# Minibinder designs against a Chloroflexota DUF2344 protein

The target was the DUF2344 domain-containing protein from a Chloroflexota bacterium.

Target sequence: MFGVPRSGRYDLQAMTARPVDQPRQRWQLLYSRTDPALRMRQAEILTEFERVFRDSSLPLSRTNALHPRPRLKLAAAPPVGVELRGEIVEAYFDELVPIDRIRAAGQLLSEGLAIVDAREVWHGFPSAASQLRAAEYDVEAFGNAELTSDALRGAVVRLLASPQLPGRRRRGESERRSDAGPRDLRPYIEDVEVVDVDEAAHHARLRMVLRLDPSGAGRPEDIVQALDLPLRVGRAVRTRLLFVDTPPIAR

Starting minibinder sequence: MKTELEQLEEIAEDLQIAKYKLQDIAWEILKKEGWTKEAVKRVNRLKAVHDILFDAQSEVFDMIEELK

Here is the predicted structure of the unmutated complex.
């Protein structure tokens, strides 16, 4: 059954997860944000997607309200200045849309935004945002002449073995409300791995898996600071989003 | 008589219907059994079929565009 909109040929009340009057398709689009778009915020990204879908005459669904809003939602808020390589936006369409029309619309995105892949997904299942658990990062860090592979790997072992890691409050922006980060960083760290150390260049590459869900986010800068070495983050890339495999079994 | 284009358009719609039917089966499994490991495994098999049908429908759309 289902909620399959087909000019009166389907029983709209049939037992399905799709409510009556739902859009015909739900899509997950994999997108990237690179230079020169690294400072584009969530609202700007959504405006760009809406623009290219409109300019391509794609039937983007809208809410049923006095001021209809496009049915577009990012799975995760984009951190400013971080390159994004595997982000998800969910979009709903009122008619069947071939994937090549979505790809063509992606070619109209401003420089630094791209649609990398797209798939139709089922209606009625939890949103990507509600299933989000963590994100994977590739992090470039710069040290000084005292940076060694052994020192960095030792710091990572100590960090992962620590039962608690006090967070540091950030004041660089003089903000009243605060994404100051958590008081204890440890719950936000799923993994940290040293990928490479170039001692001659005072340069290291780290891979991190950090919590990212509605209750909070781990940040690569905070993790590097917690290593307690003279390191700074140079380039950070959020390479992909990670989702829960199954819901809690208790309910 | 329906043209080739009209027939391919109908096939694209029929593939969409099949994808919705797979979704309904998956949703009924989860409603009845909850999100157990066993139920999720069966739903994931249905998703694999959905993905095959998605790819087939994409090919049908390509054939439609070639006829226009």
């Amino acid at each position: 059954m289902f909620g399959v909109p087909r000019s009166g040929r389907y029983d709209l009340q049939a037992m399905t997860a799709r409510p009556v009057d739902q859009p015909r398709q739900r899509w997950q689009l994999l997108y990237s944000r690179t230079d020169p778009a690294l400072r584009m915020r969530q609202a700007e990204i959504l405006t760009e997607f809406e623009r290219v879908f409109r300019d391509s005459s794609l039937p983007l669904s809208r809410t049923n309200a006095l001021h209809p809003r496009p049915r577009l939602k990012l799975a995760a808020a984009p951190p400013v200045g971080v390159e994004l390589r595997g982000e998800i936006v969910e979009a709903y369409f009122d008619e069947l849309v071939p994937i090549d029309r979505i790809r063509a619309a992606g070619q109209l995105l401003s420089e630094g935004l791209a649609i990398v892949d797209a798939r139709e997904v089922w209606h009625g299942f939890p949103s990507a945002a509600s299933q989000l658990r963590a994100a994977e990062y590739d992090v470039e860090a710069f040290g000084n002449a005292e940076l060694t592979s052994d020192a960095l790997r030792g710091a990572v072992v100590r960090l992962l073995a620590s039962p608690q890691l006090p967070g540091r409050r950030r004041r660089g922006e003089s903000e009243r409300r605060s994404d100051a980060g958590p008081r204890d960083l440890r719950p936000y760290i799923e993994d940290v791995e040293v990928v490479d150390v170039d001692e001659a260049a005072h340069h290291a590459r780290l891979r991190m898996v950090l919590r990212l869900d509605p209750s909070g986010a781990g940040r690569p800068e905070d993790i590097v600071q917690a290593l307690d070495l003279p390191l700074r983050v140079g380039r950070a890339v959020r390479t992909r989003l990670l989702f829960v495999d199954t819901p809690p079994i208790a309910r | 008589m329906k043209t080739e284009l009209e027939q391919l358009e109908e096939i694209a719609e029929d593939l969409q219907i099949a994808k919705y039917k797979l979704q309904d089966i998956a949703w009924e499994i989860l409603k009845k059994e909850g999100w157990t490991k066993e139920a999720v495994k069966r739903v994931n098999r249905l998703k694999a079929v959905h993905d095959i049908l998605f790819d087939a429908q994409s090919e049908v759309f390509d054939m439609i565009e070639e006829l226009k």

Every structure and every effect on binding described here came from computational prediction rather than measurement.

## 1. Y20M

Y20, in the binder's first helix, hydrogen-bonded to the backbone of target R24. For the Y20M variant, predicted binding was far weaker than for the starting sequence, which remained the working design. The model could not place the variant reliably. Methionine lacks both tyrosine's ring and its hydroxyl, and it was unclear whether either loss was the cause.

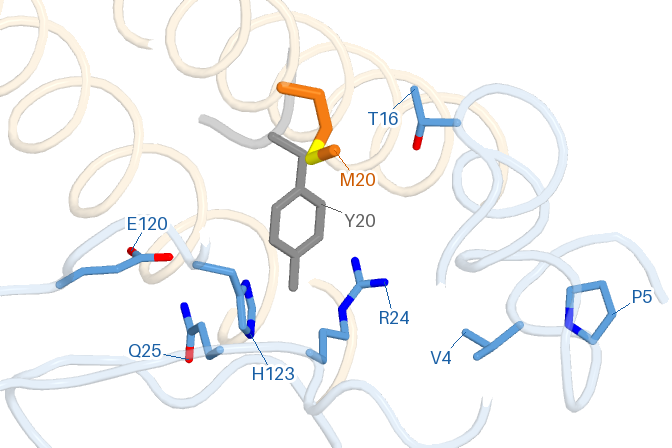
Y20M near target T16, R24 and E120, with the old side chain gray, the new one orange and target residues blue. The close-ups each come from a single predicted structure, whose polar contacts are dashed; only those that persist from model to model count as bonds in the text.

## 2. Y20K and D24K

Two first-helix residues became lysine: Y20, bonded to the target's R24 backbone, and D24, which rested against target T16. Introduced together, Y20K and D24K lowered the predicted affinity and were dropped. No dependable pose emerged. Added positive charge near the target's arginines may have been unfavorable, but neither substitution could be singled out.

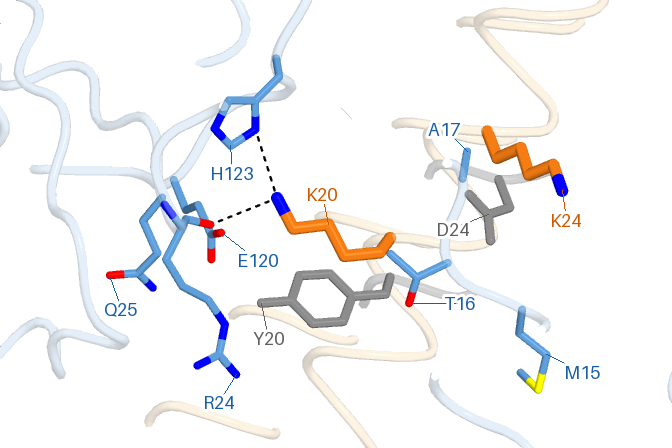
Y20K and D24K with target T16, A17, R24 and E120.

## 3. Q16R and F61L

Binder Q16, in the first helix, lay against target L96 and hydrogen-bonded to E120, while F61, in the second, covered target L96 and P98. With Q16R and F61L, predicted affinity worsened sharply, and the working design stayed. The binding mode was uncertain. A longer, charged side chain at 16 and a smaller one at 61 could each have spoiled the fit around L96.

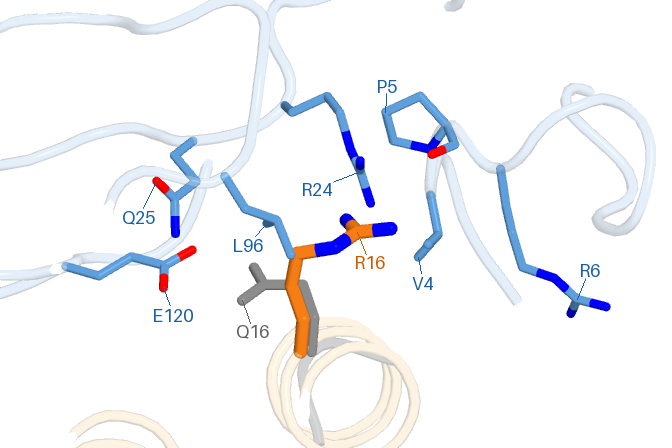
Q16R, superimposed on the earlier pose, near target R24, Q25, L96 and E120.

## 4. Q16H

This design changed only Q16, the binder's link to target L96 and E120. Carrying Q16H, the binder was predicted to bind worse than the working design and was set aside. Its placement was unresolved. Histidine can form hydrogen bonds, but its rigid ring may not have matched the reach and geometry of glutamine's amide.

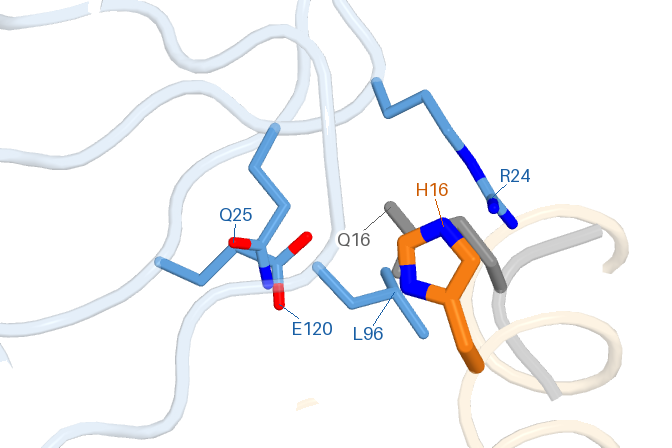
Q16H among target R24, Q25, L96 and E120.

## 5. Q16I and H50A

Q16I replaced the same glutamine, and H50A shortened a second-helix histidine that leaned on target W122. Against this pair, the working design was predicted to be much the better binder and was retained. The variant found no convincing pose. Isoleucine cannot hydrogen-bond through its side chain, and alanine offers a tryptophan little surface, so either could have contributed.

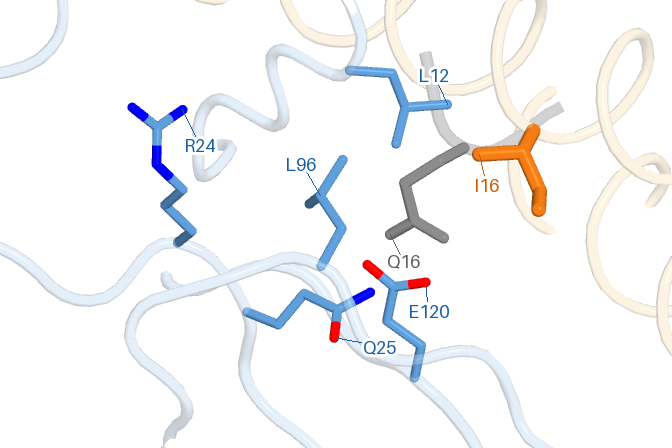
Q16I beside target R24, Q25, L96 and E120.

## 6. I17T and Y20M

Binder I17, in the first helix, had no consistent target contact, whereas Y20 bonded to the backbone of target R24. For the variant with I17T and Y20M, the interface was predicted to bind far worse, and neither was kept. The model settled on no trustworthy arrangement. Y20M alone had done similarly, so threonine offered no evident rescue.

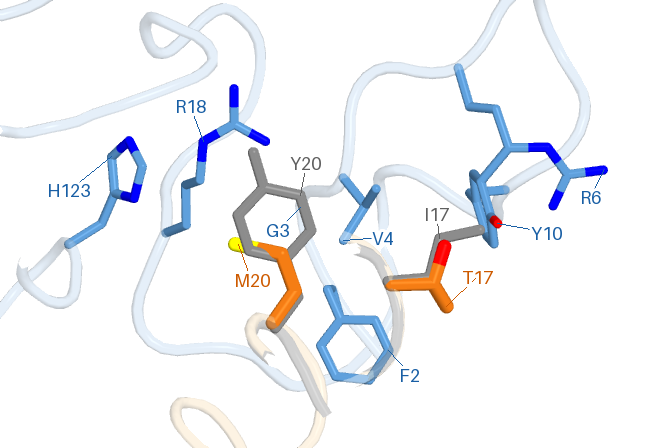
Y20M and I17T, superimposed on the earlier pose, with target V4, R6, R18 and H123.

## 7. D24E

Binder D24 sat against T16 in a target loop. Introduced alone, D24E improved the predicted affinity, and this became the working design. Glutamate kept the negative charge and added one methylene, yet only grazed target A17. That contact hardly explained the gain, although binder Y20 now also reached target R18.

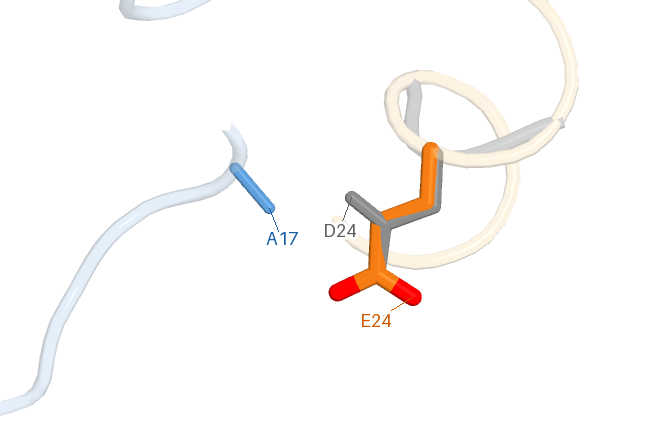
D24E near target A17, with the previous binder superimposed on the new pose.

## 8. Y20D and Q23A

Binder Y20 now lay against target R18 and hydrogen-bonded to both it and the R24 backbone. One turn along, binder Q23 touched target W122 and H123 and bonded to the H123 backbone. With Y20D and Q23A, predicted affinity improved, and both entered the working design.

A23 kept the W122 contact, and binder Q16 gained a hydrogen bond to target Q25. D20 sat near target E120, a like-charge pairing that should have been unfavorable. Smaller side chains may have let the helix settle better, though this design could not divide the credit. Tyrosine's hydrogen bonds were evidently dispensable in this combination.

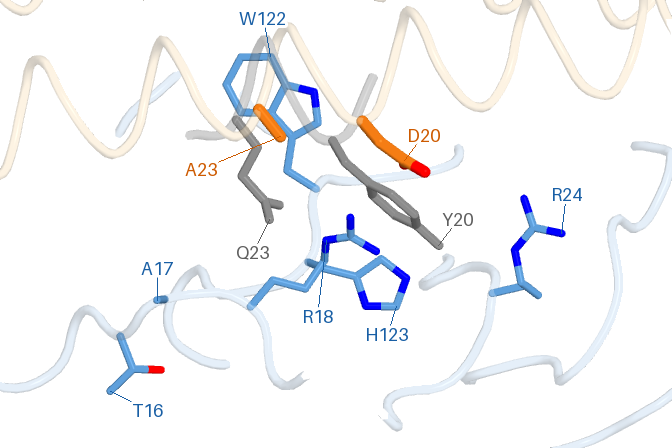
Q23A and Y20D with target R18, R24, W122 and H123.

## 9. A23F and S58F

Binder A23 touched target W122, and S58, in the second helix, only brushed target I99. Carrying A23F and S58F, the binder was predicted to bind far worse than the working design, which stood. No reliable complex was obtained. One or both phenyl rings probably needed more room than the small residues had occupied.

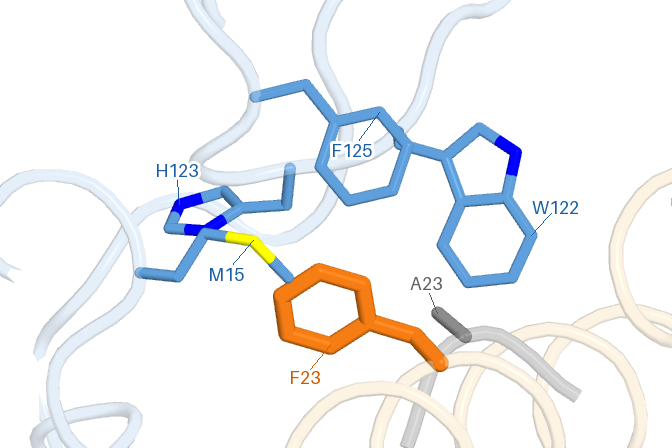
A23F next to target W122, H123 and F125.

## 10. K47F

K47, in the binder's second helix, rested on target W122. With K47F, the variant was predicted to outperform the working design, and it took that place. F47 kept the W122 contact and added target V121 and P248. An aromatic ring likely suited this nonpolar patch because it covered more surface than lysine without bringing a charge that needed water.

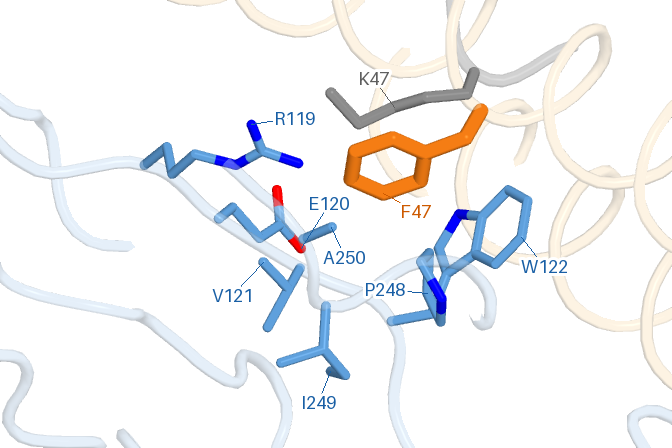
K47F among target V121, W122 and P248.

## 11. A23Q and F47K

Two original residues returned, replacing binder A23, against target W122, and F47, against V121, W122 and P248. For the variant with A23Q and F47K, predicted binding was much weaker, and the working design was unchanged. The pose became uncertain. This sequence differed from design 8 only by Q23, suggesting that alanine helped seat the binder, at least alongside D20.

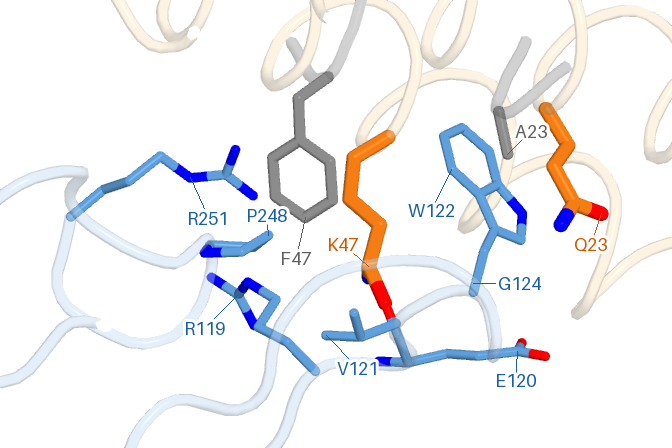
F47K and A23Q with target V121, W122, G124 and P248.

## 12. F47K and F61Y

Binder F47 contacted target V121, W122 and P248, and F61 covered target L96 and P98. Introduced together, F47K and F61Y severely compromised the predicted affinity and were discarded.

The binder shifted, leaving K47 with only W122 and moving Y61 to P98 and I99. Salt bridges formed from binder D20 and D62 to target R24 and R103, respectively, while binder E65 approached the like-charged target D100. Binder E13, Q16 and W35 lost their respective links to target R24, Q25 and T246. The new salt bridges apparently did not make up for these changes.

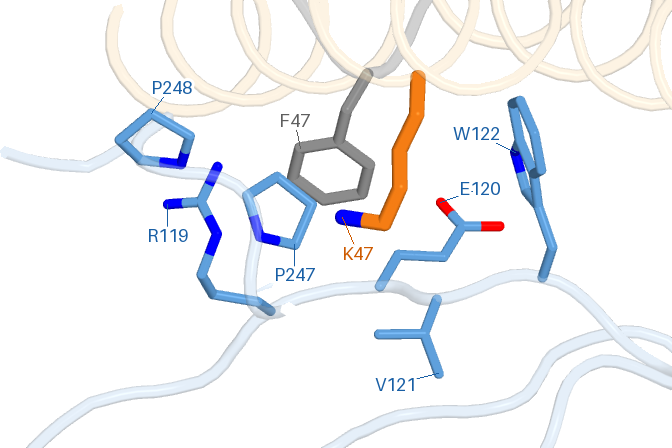
F47K near target V121, W122, P247 and P248.

## 13. L22F

L22, in the binder's first helix, made only glancing contact with target W122. With L22F, predicted affinity fell steeply, so leucine stayed. F22 made no lasting target contact, and the pose moved. Binder W27 and F47 picked up target P126 and F125, but binder A26, L30 and V43 lost W122, F125 and P247, respectively. The bulkier ring may have acted indirectly, by disturbing how the binder's helices fitted together.

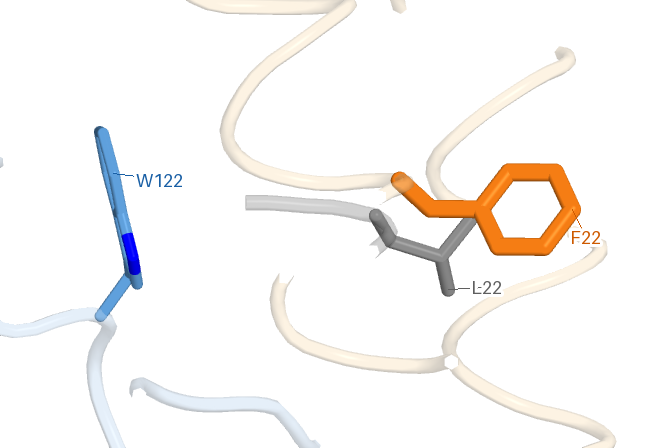
L22F beside target W122.

## 14. V40A and V43G

Both second-helix valines, V40 and V43, rested against target P247. Carrying V40A and V43G, the binder was predicted to bind far worse than the working design and went no further. Neither new residue held contact with the target. In the altered pose, target W122 met binder D20, E24 and W27 instead of A26 and L46, and binder L30 left target F125. The valines probably anchored this end, and glycine may also have destabilized the helix.

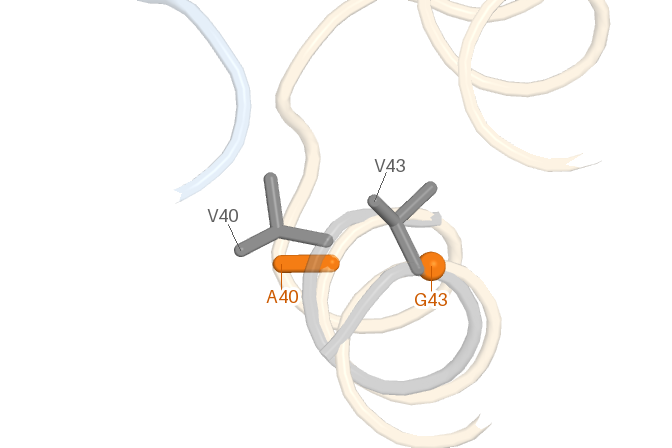
V43G and V40A, with the previous binder superimposed on the new pose and no target residue close enough to draw.

## 15. D51S and F54G

In the binder's second helix, D51 lightly touched target R119, and F54 lay across target W27, R119 and E120. Compared with the variant bearing D51S and F54G, the working design was predicted to bind far better and was kept. The variant could not be positioned with confidence. Removing the broadly engaged ring seemed the likelier cause, although neither substitution was tested alone.

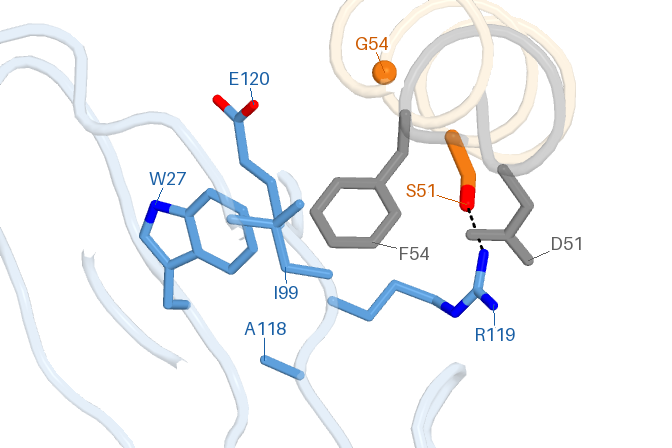
F54G and D51S with target W27, A118, R119 and E120.

## 16. E13K

E13, in the binder's first helix, formed a salt bridge with target R24 and touched L96. For the E13K variant, the interface was predicted to bind much more weakly, and glutamate was retained. No credible pose resulted. Reversing the charge probably turned attraction to R24 into repulsion.

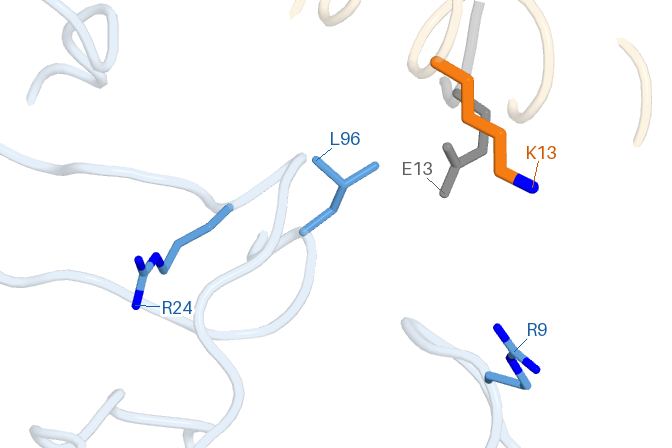
E13K near target R9, R24 and L96.

## 17. F61Y

Binder F61 covered target L96 and P98. Introduced by itself, F61Y greatly reduced the predicted affinity and was not adopted. As in design 12, the pose shifted, Y61 met P98 and I99, and target R24 paired with binder D20 instead of E13. Binder Q16 lost its bond to target Q25, and target W122 left binder A23 while meeting W27 and L30. The added hydroxyl probably fitted poorly in this nonpolar site and displaced the binder.

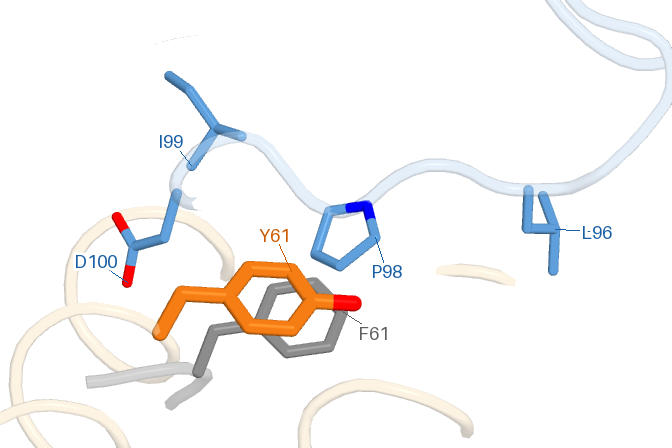
F61Y among target L96, P98, I99 and D100.

## What the predictions favored

Design 10 was the best overall, combining Y20D, Q23A, D24E and K47F. Its interface was modelled with confidence, and its predicted binding was far better than that of the starting sequence.

Final sequence: MKTELEQLEEIAEDLQIAKDKLAEIAWEILKKEGWTKEAVKRVNRLFAVHDILFDAQSEVFDMIEELK

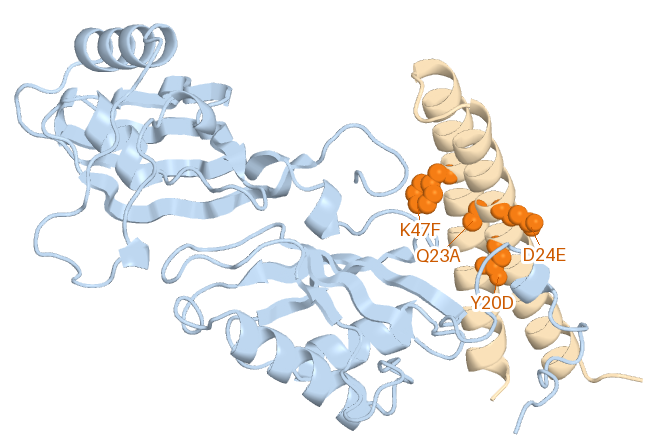
The whole final complex, with the target pale blue, the binder pale orange and side chains that differ from the start as orange spheres.

The predictions favored a largely nonpolar cradle around target W122, built from binder A23, A26, L46, F47 and H50, with H50 also hydrogen-bonding to W122 and the E120 backbone. Position 47 did better with an aromatic ring, and position 23 appeared to prefer a small residue. Nearby, binder W27 and L30 covered target F125, while W35, V40 and V43 gathered around target P247. Further along, binder F54 lay over target W27, R119 and E120, and F61 over L96 and P98. The evidence for phenylalanine was direct at 61 but came only from a paired substitution at 54.

Among the polar contacts, the predictions favored an acid at binder 13 for target R24 and glutamine at 16 for target Q25 and E120. Binder K19 also paired with E120 but was never varied. Glutamate was preferred to aspartate at 24 for unclear reasons. D20 was supported only together with A23, and both D20 and D62 remained near like charges, target E120 and D100.

The predictions argued against lysine at 13, histidine at 16, methionine at 20, phenylalanine at 22 and tyrosine at 61. On the evidence of paired substitutions, they also disfavored lysines at 20 and 24, bulky rings at 23 and 58, and trimming the nonpolar side chains at 40, 43 and 54.